Scientist: The target is the tellurite resistance protein TerB from Clostridium, possibly a single domain of it. The site is largely helical, with neighbouring loops and a short strand, and the binder is a nanobody.

Target sequence: MFLKELNKEQGLAFINLVTEFALADENIKKEEEDLIRTYMKELDLEEEELGNLSYEESIKTIKNSSEKVKNIVYFELVRIGLVDEDYDIEEVDFLEKISKDLNISRAKKIQVANCFYNFSEKDGEAKLEEMAKDIIG

Starting nanobody: EVQLVESGGGLVQPGGSLTLSCAASGFNFSNAGMAWYRQAPGKKRELVAGVLSSGMANYMDSVKGRFTISRDNAKNSVYLQMNSLRAEDTAVYYCAARVILRESTTYWGQGTLVTVSS

A model of the two together, with the target as the first chain:
């Protein structure tokens, strides 16, 4: 969706962060796995391109990127946390850590939360993208 | 191929300490969640502690404050420092790696026995 705006270095960092997020609890959920595979396709990345990028290196890459890129990354991390209805404390804690490490403002966090709160399952993906456009920038 | 090789198990008295080590190879360690599980005779395998590459860790309630999980990403190794050991900690301890983009599979080591007995 918005991930096409990331360059290759940003895409690799994003995949590392989202993978770490999905591993935050004991159980890897099928819906999370499917969404990560979709992210890989949108970023035009293959598994052999994934390197030994650390969490800190991934954060540095995204933190040093434009506000738009940081907002895209944060939005998509919130999205994957909501992909199943089984939201746990480890995933909440990790998302909070990422938002702090990326300097996502409280106002932006509220805007993203309101976007997903107001999104109806019947509205579809095109509506979600429309609702998120002003938030991302 | 994926390999997880545990070491550091043994016999220890109640109140004692042990450090378990796990050397990992054959997968992207930086993208894996690392964990220690244990299985006592006649019981189900249970999560003891997990650690992400970010350093974020989680623990089962009964080991909080006594056990510390850590990882060294440069050495592809994960450790479990076990302090104030109790008889109920007696089990085979398994190193585990959870990898999403490689069939989203949990890989297991062969296990190392920890016996807490006077």

Colleague: All the structures and binding outcomes we discuss are computed predictions, not measurements. Residues are numbered sequentially along each chain, not by an antibody scheme. Each round is compared with the parent, the best design so far.

Scientist: Can I order the nanobody with Ser53Arg without losing binding?

Colleague: Yes, predicted binding holds steady, so the parent stays. In CDR2, Ser53 hydrogen-bonds to target Glu20 through both backbone and side chain. Arginine keeps the backbone bond, forms a salt bridge with Glu20 and bonds to target Asn16 and Thr19, but these additions bring no clear benefit.

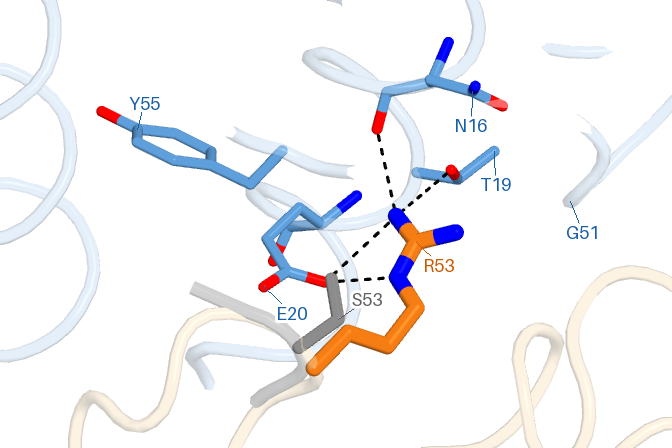
Ser53Arg near target Asn16, Thr19 and Glu20, with the old side chain gray, the new one orange and target residues blue. Throughout, dashed lines are the polar contacts of just the one model drawn; a bond that most other predictions lack is treated as absent in the text.

Scientist: How would Asn28Tyr change the interaction?

Colleague: It is predicted to strengthen it, and the change is carried forward. This CDR1 position trades a hydrogen bond to the backbone of target Gly51 for a ring resting against Gly51 and Asn52. The backbones of binder Phe29 and Ser30 now bond to Asn52, although binder Ser53 loses its side-chain bond to target Glu20. The loop may be better seated overall.

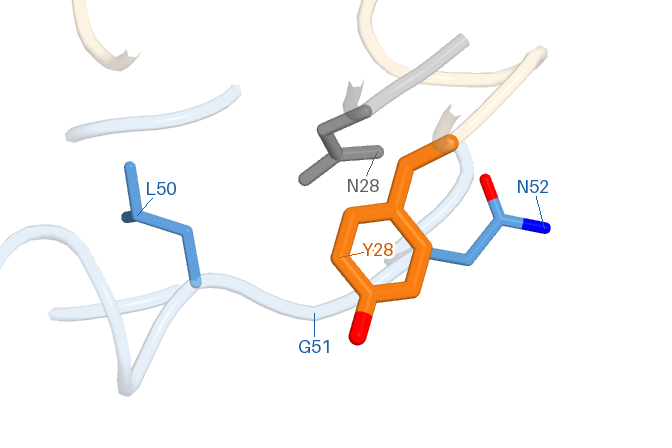
Asn28Tyr beside target Leu50, Gly51 and Asn52.

Scientist: Any binding penalty from Asn31Arg/Thr105Asn?

Colleague: None; it's a predicted bonus, and both join the parent. In CDR1, position 31 gives up a hydrogen bond to target Asn16 and lies against target Leu50. In CDR3, Thr105 has no lasting contact, whereas asparagine touches target Ile28 and bonds to target Glu33. Among other shifts, binder Ser30 and Leu101 gain hydrogen bonds and Ser104 loses one. Neither change can take the credit alone.

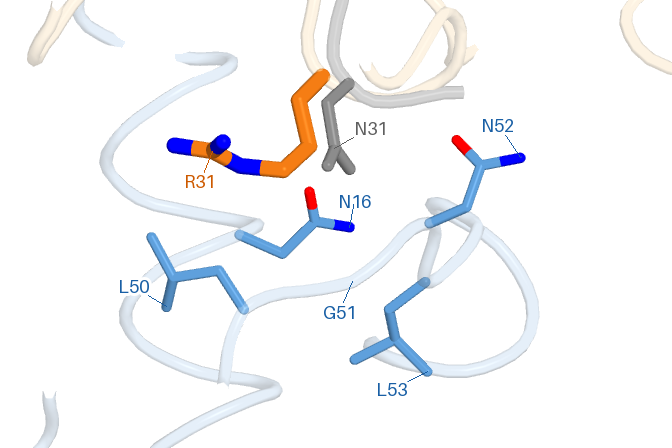
Asn31Arg with target Asn16, Leu50 and Asn52.

Scientist: If the binder carried Ile100Tyr/Leu101Ile, would binding get stronger?

Colleague: No, it is predicted to weaken sharply, so we keep the parent. In CDR3, Tyr100 retains isoleucine's packing partners. But Leu101 lies against target Ile36, Arg37 and Met40, with its backbone bonded to Glu33, while Ile101 only grazes target Glu47. Isoleucine branches closer to the backbone and may fit this helix poorly, though the pair doesn't isolate that effect.

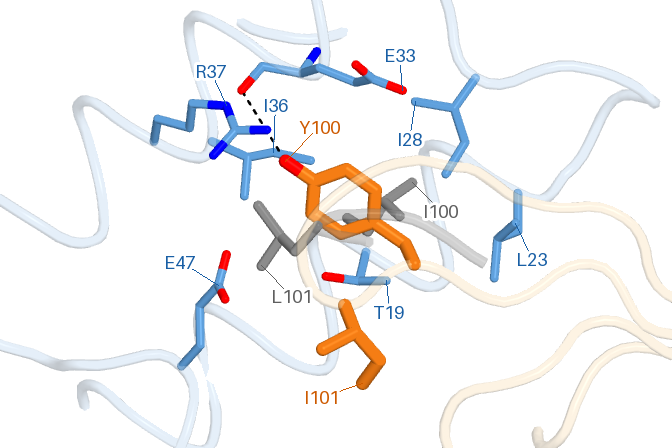
Ile100Tyr/Leu101Ile among target Ile28, Glu33, Ile36, Arg37 and Glu47.

Scientist: Can I order Ser30Asn without worrying about binding?

Colleague: Yes, binding is expected to improve, and this becomes the parent. In CDR1, Asn30 keeps bonds to target Asn52 and reaches target Ser54, while losing serine's bonds to the Asn52 side chain and target Leu53 backbone. The longer amide may fit this loop better despite those losses.

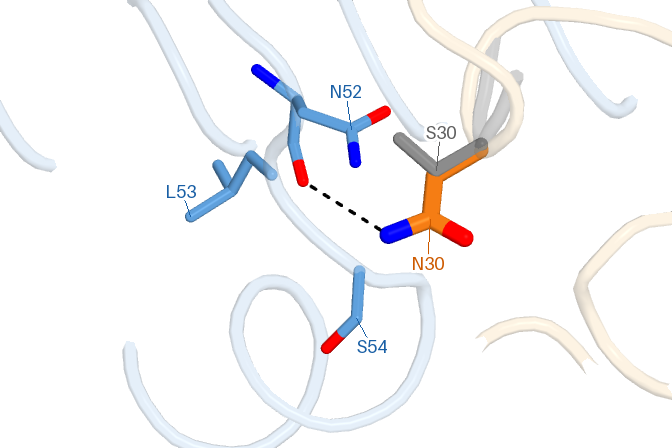
Ser30Asn alongside target Asn52, Leu53 and Ser54.

Scientist: What would Asn105His do to the interaction?

Colleague: Little, by the prediction, so Asn105 stays. In this parent it only rests on target Ile28. Histidine keeps that contact and adds packing and a hydrogen bond with target Glu33, without an evident advantage.

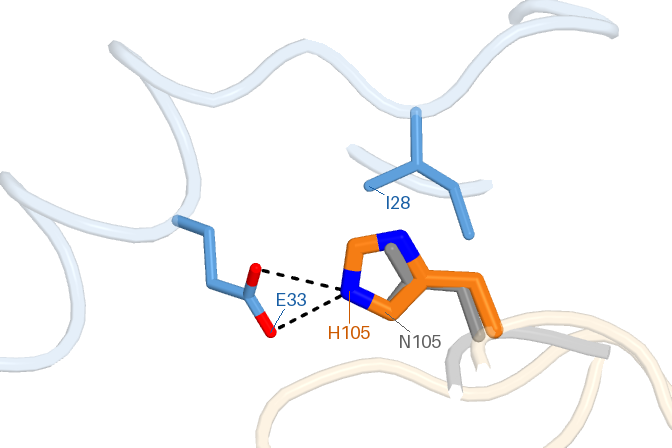
Asn105His next to target Ile28 and Glu33.

Scientist: Is there a binding penalty from Leu52Phe/Ser54Asn?

Colleague: Yes, a large predicted penalty, and neither is kept. In CDR2, Leu52 sits against a hydrophobic patch of target Leu23, Ala24 and Phe94; phenylalanine loses Phe94. Asn54 still touches target Tyr55 and reaches Phe94 and Lys97, but lacks serine's backbone bond to target Glu20. The extra bulk may displace the loop, and either change could be responsible.

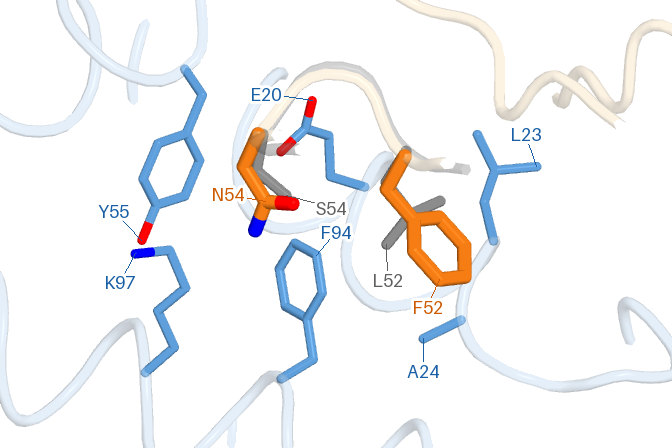
Leu52Phe/Ser54Asn with target Glu20, Leu23, Ala24, Tyr55, Phe94 and Lys97.

Scientist: With Ile100Tyr alone, would binding get stronger?

Colleague: No, modelled binding stays about the same, and the parent stands. Tyrosine keeps target Ile28, Glu33 and Ile36, exchanges Thr19 for Ala22, Leu23 and Glu32, and bonds to the Lys29 backbone. Some contacts elsewhere go, including binder Leu52 with target Phe94. This tolerance points to Leu101Ile, or the combination, as the trouble in the earlier pair, though the parent differs.

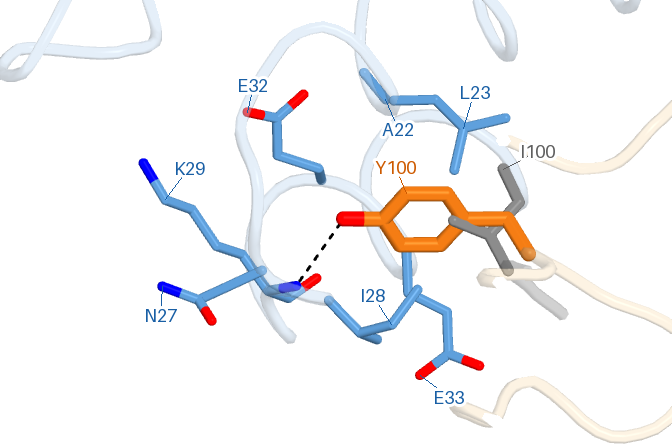
Ile100Tyr among target Ala22, Leu23, Ile28, Lys29, Glu32 and Glu33.

Scientist: Could I order Tyr28Ser/Ser53Gly and keep binding?

Colleague: Yes, it is expected to hold steady, which leaves the parent in place. Ser28 still touches target Asn52 and bonds to the Gly51 backbone. Gly53 has no hydroxyl to offer target Glu20, but keeps the backbone bond. Neither the ring at 28 nor the hydroxyl at 53 seems essential, although the changes could offset each other.

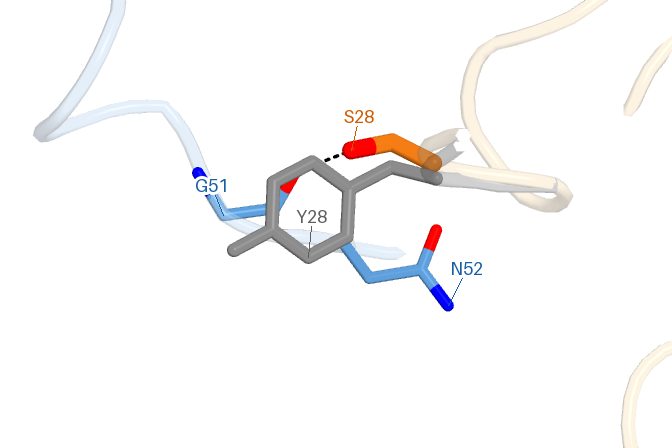
Tyr28Ser beside target Gly51 and Asn52.

Scientist: How would Leu52Lys affect the interaction?

Colleague: It would greatly weaken it in the prediction, so Leu52 stays. Lysine touches target Glu20 and Ala24 but leaves Leu23 and Phe94. A charged, flexible chain is probably a poor cover for that hydrophobic patch, even with a glutamate nearby.

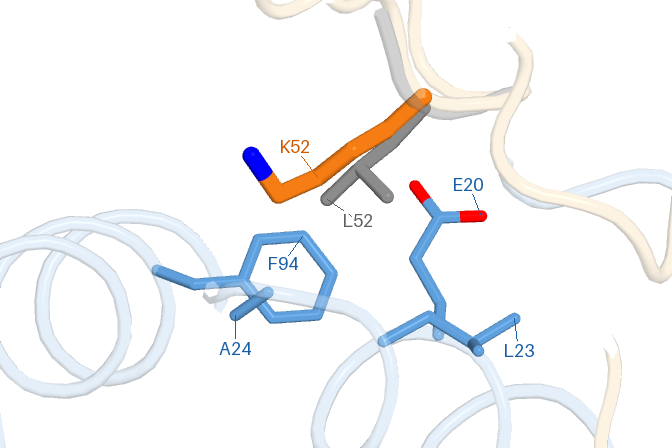
Leu52Lys with target Glu20, Leu23, Ala24 and Phe94.

Scientist: Any cost to binding from Arg98Tyr?

Colleague: None predicted, and no bonus either, so we keep arginine. From CDR3 it bonds to the backbone of target Leu23, Asp25 and Glu26. Tyrosine holds on only to Glu26, while binder Asn58 picks up contacts with target Glu26 and Glu90, which may compensate.

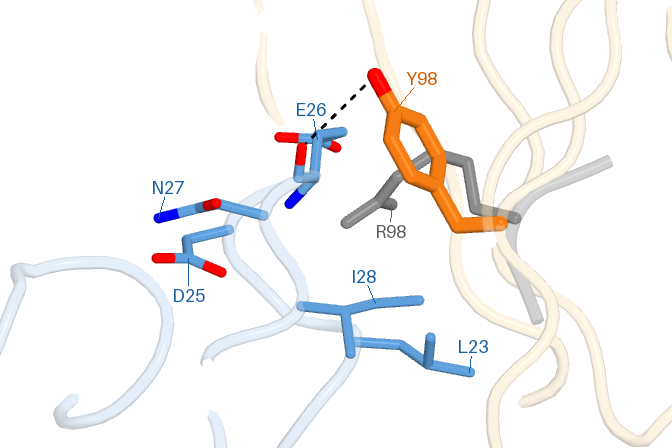
Arg98Tyr near target Leu23, Asp25 and Glu26.

Scientist: Would a binder carrying Arg31Gln bind more strongly?

Colleague: No, computed binding is about level, and Arg31 remains. Glutamine swaps the contact with target Leu50 for a hydrogen bond to the Gly51 backbone, suggesting that this position doesn't require a positive charge.

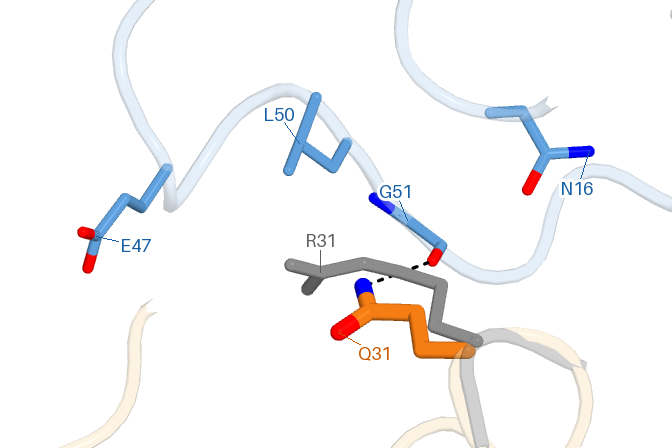
Arg31Gln with target Asn16, Glu47, Leu50 and Gly51.

Scientist: Can I order Asn105Ser without giving up binding?

Colleague: Yes, predicted binding holds, and the parent is unchanged. The shorter serine only brushes target Ile28, while binder Ile100 gains contacts with target Ala22 and Leu23. Together with the histidine result, this suggests a permissive position.

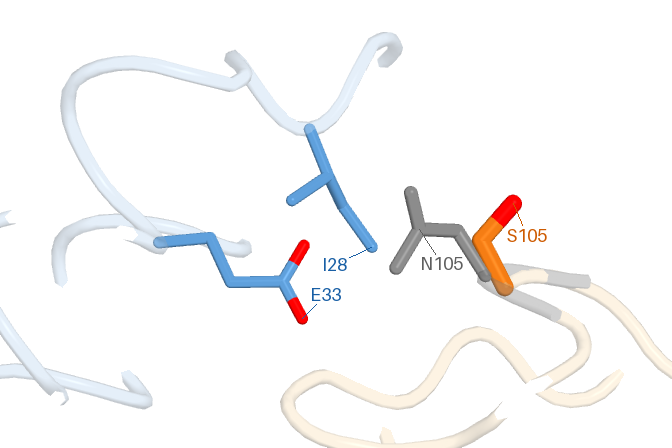
Asn105Ser next to target Ile28 and Glu33.

Scientist: How would Gly33Asn alter the interaction?

Colleague: It likely wouldn't, according to the prediction, so glycine stays. This CDR1 residue hardly reaches target Leu23, whereas asparagine bonds to its backbone. Meanwhile binder Arg98 stops packing against Leu23 and binder Ile100 leaves target Ile28, so gains and losses may cancel.

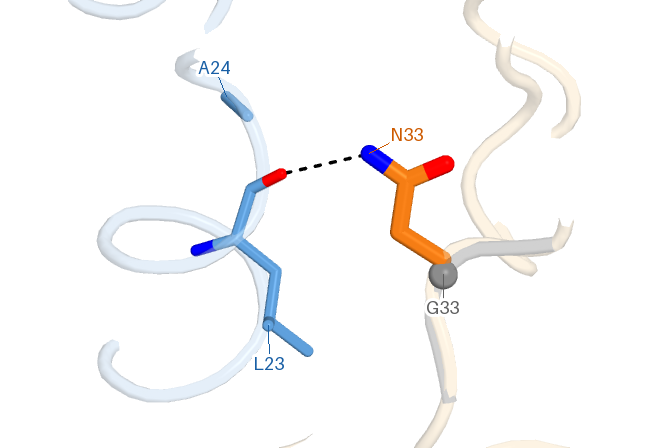
Gly33Asn beside target Leu23 and Ala24.

Scientist: Any binding penalty from Tyr28Asn/Asn30Thr?

Colleague: Yes, a heavy one is predicted, and the pair is dropped. Both new residues hydrogen-bond to target Asn52, but their packing along target Gly51, Asn52 and Ser54 is gone. So are the backbone bonds from binder positions 29 and 30 to Asn52, and from binder Ser54 to target Glu20. That fits the earlier preference for tyrosine over asparagine at 28, though threonine's share is unknown.

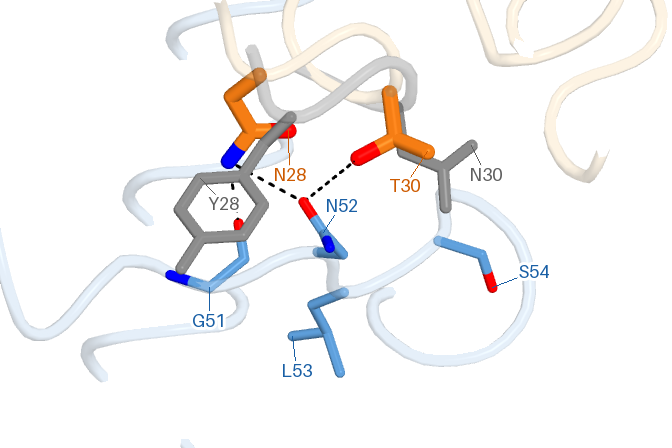
Tyr28Asn/Asn30Thr along target Gly51, Asn52, Leu53 and Ser54.

Scientist: Which design comes out best overall?

Colleague: The one carrying Asn28Tyr/Ser30Asn/Asn31Arg/Thr105Asn. Its predicted binding is far better than the starting nanobody's, and its interface is modelled with confidence.

Final sequence: EVQLVESGGGLVQPGGSLTLSCAASGFYFNRAGMAWYRQAPGKKRELVAGVLSSGMANYMDSVKGRFTISRDNAKNSVYLQMNSLRAEDTAVYYCAARVILRESNTYWGQGTLVTVSS

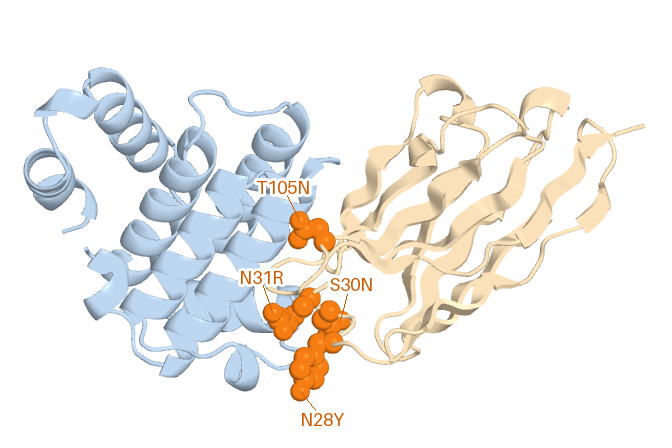
The whole final complex, with the target pale blue, the binder pale orange and side chains that differ from the start as orange spheres.

Scientist: So what does this target want from a binder?

Colleague: The predictions favor a CDR1 that lies along the target loop around Asn52 and bonds to it through the backbone, with tyrosine over asparagine at 28 and asparagine over serine at 30. In CDR2, they favor leucine at 52 on the patch around target Leu23 and Ala24, with the backbones of binder 53 and 54 bonded to target Glu20. In CDR3, they favor a sizeable nonpolar or aromatic side chain at 100 and leucine at 101, against the helix bearing target Ile36.

Binder positions 31, 33, 53, 98 and 105 tolerate the alternatives that came out level, and extra hydrogen bonds there are no guarantee of a predicted gain. The things to avoid are lysine at 52, enlarging 52 and 54 together, and combinations that pull residue 101 off its helix or break CDR1's backbone bonds to the target loop.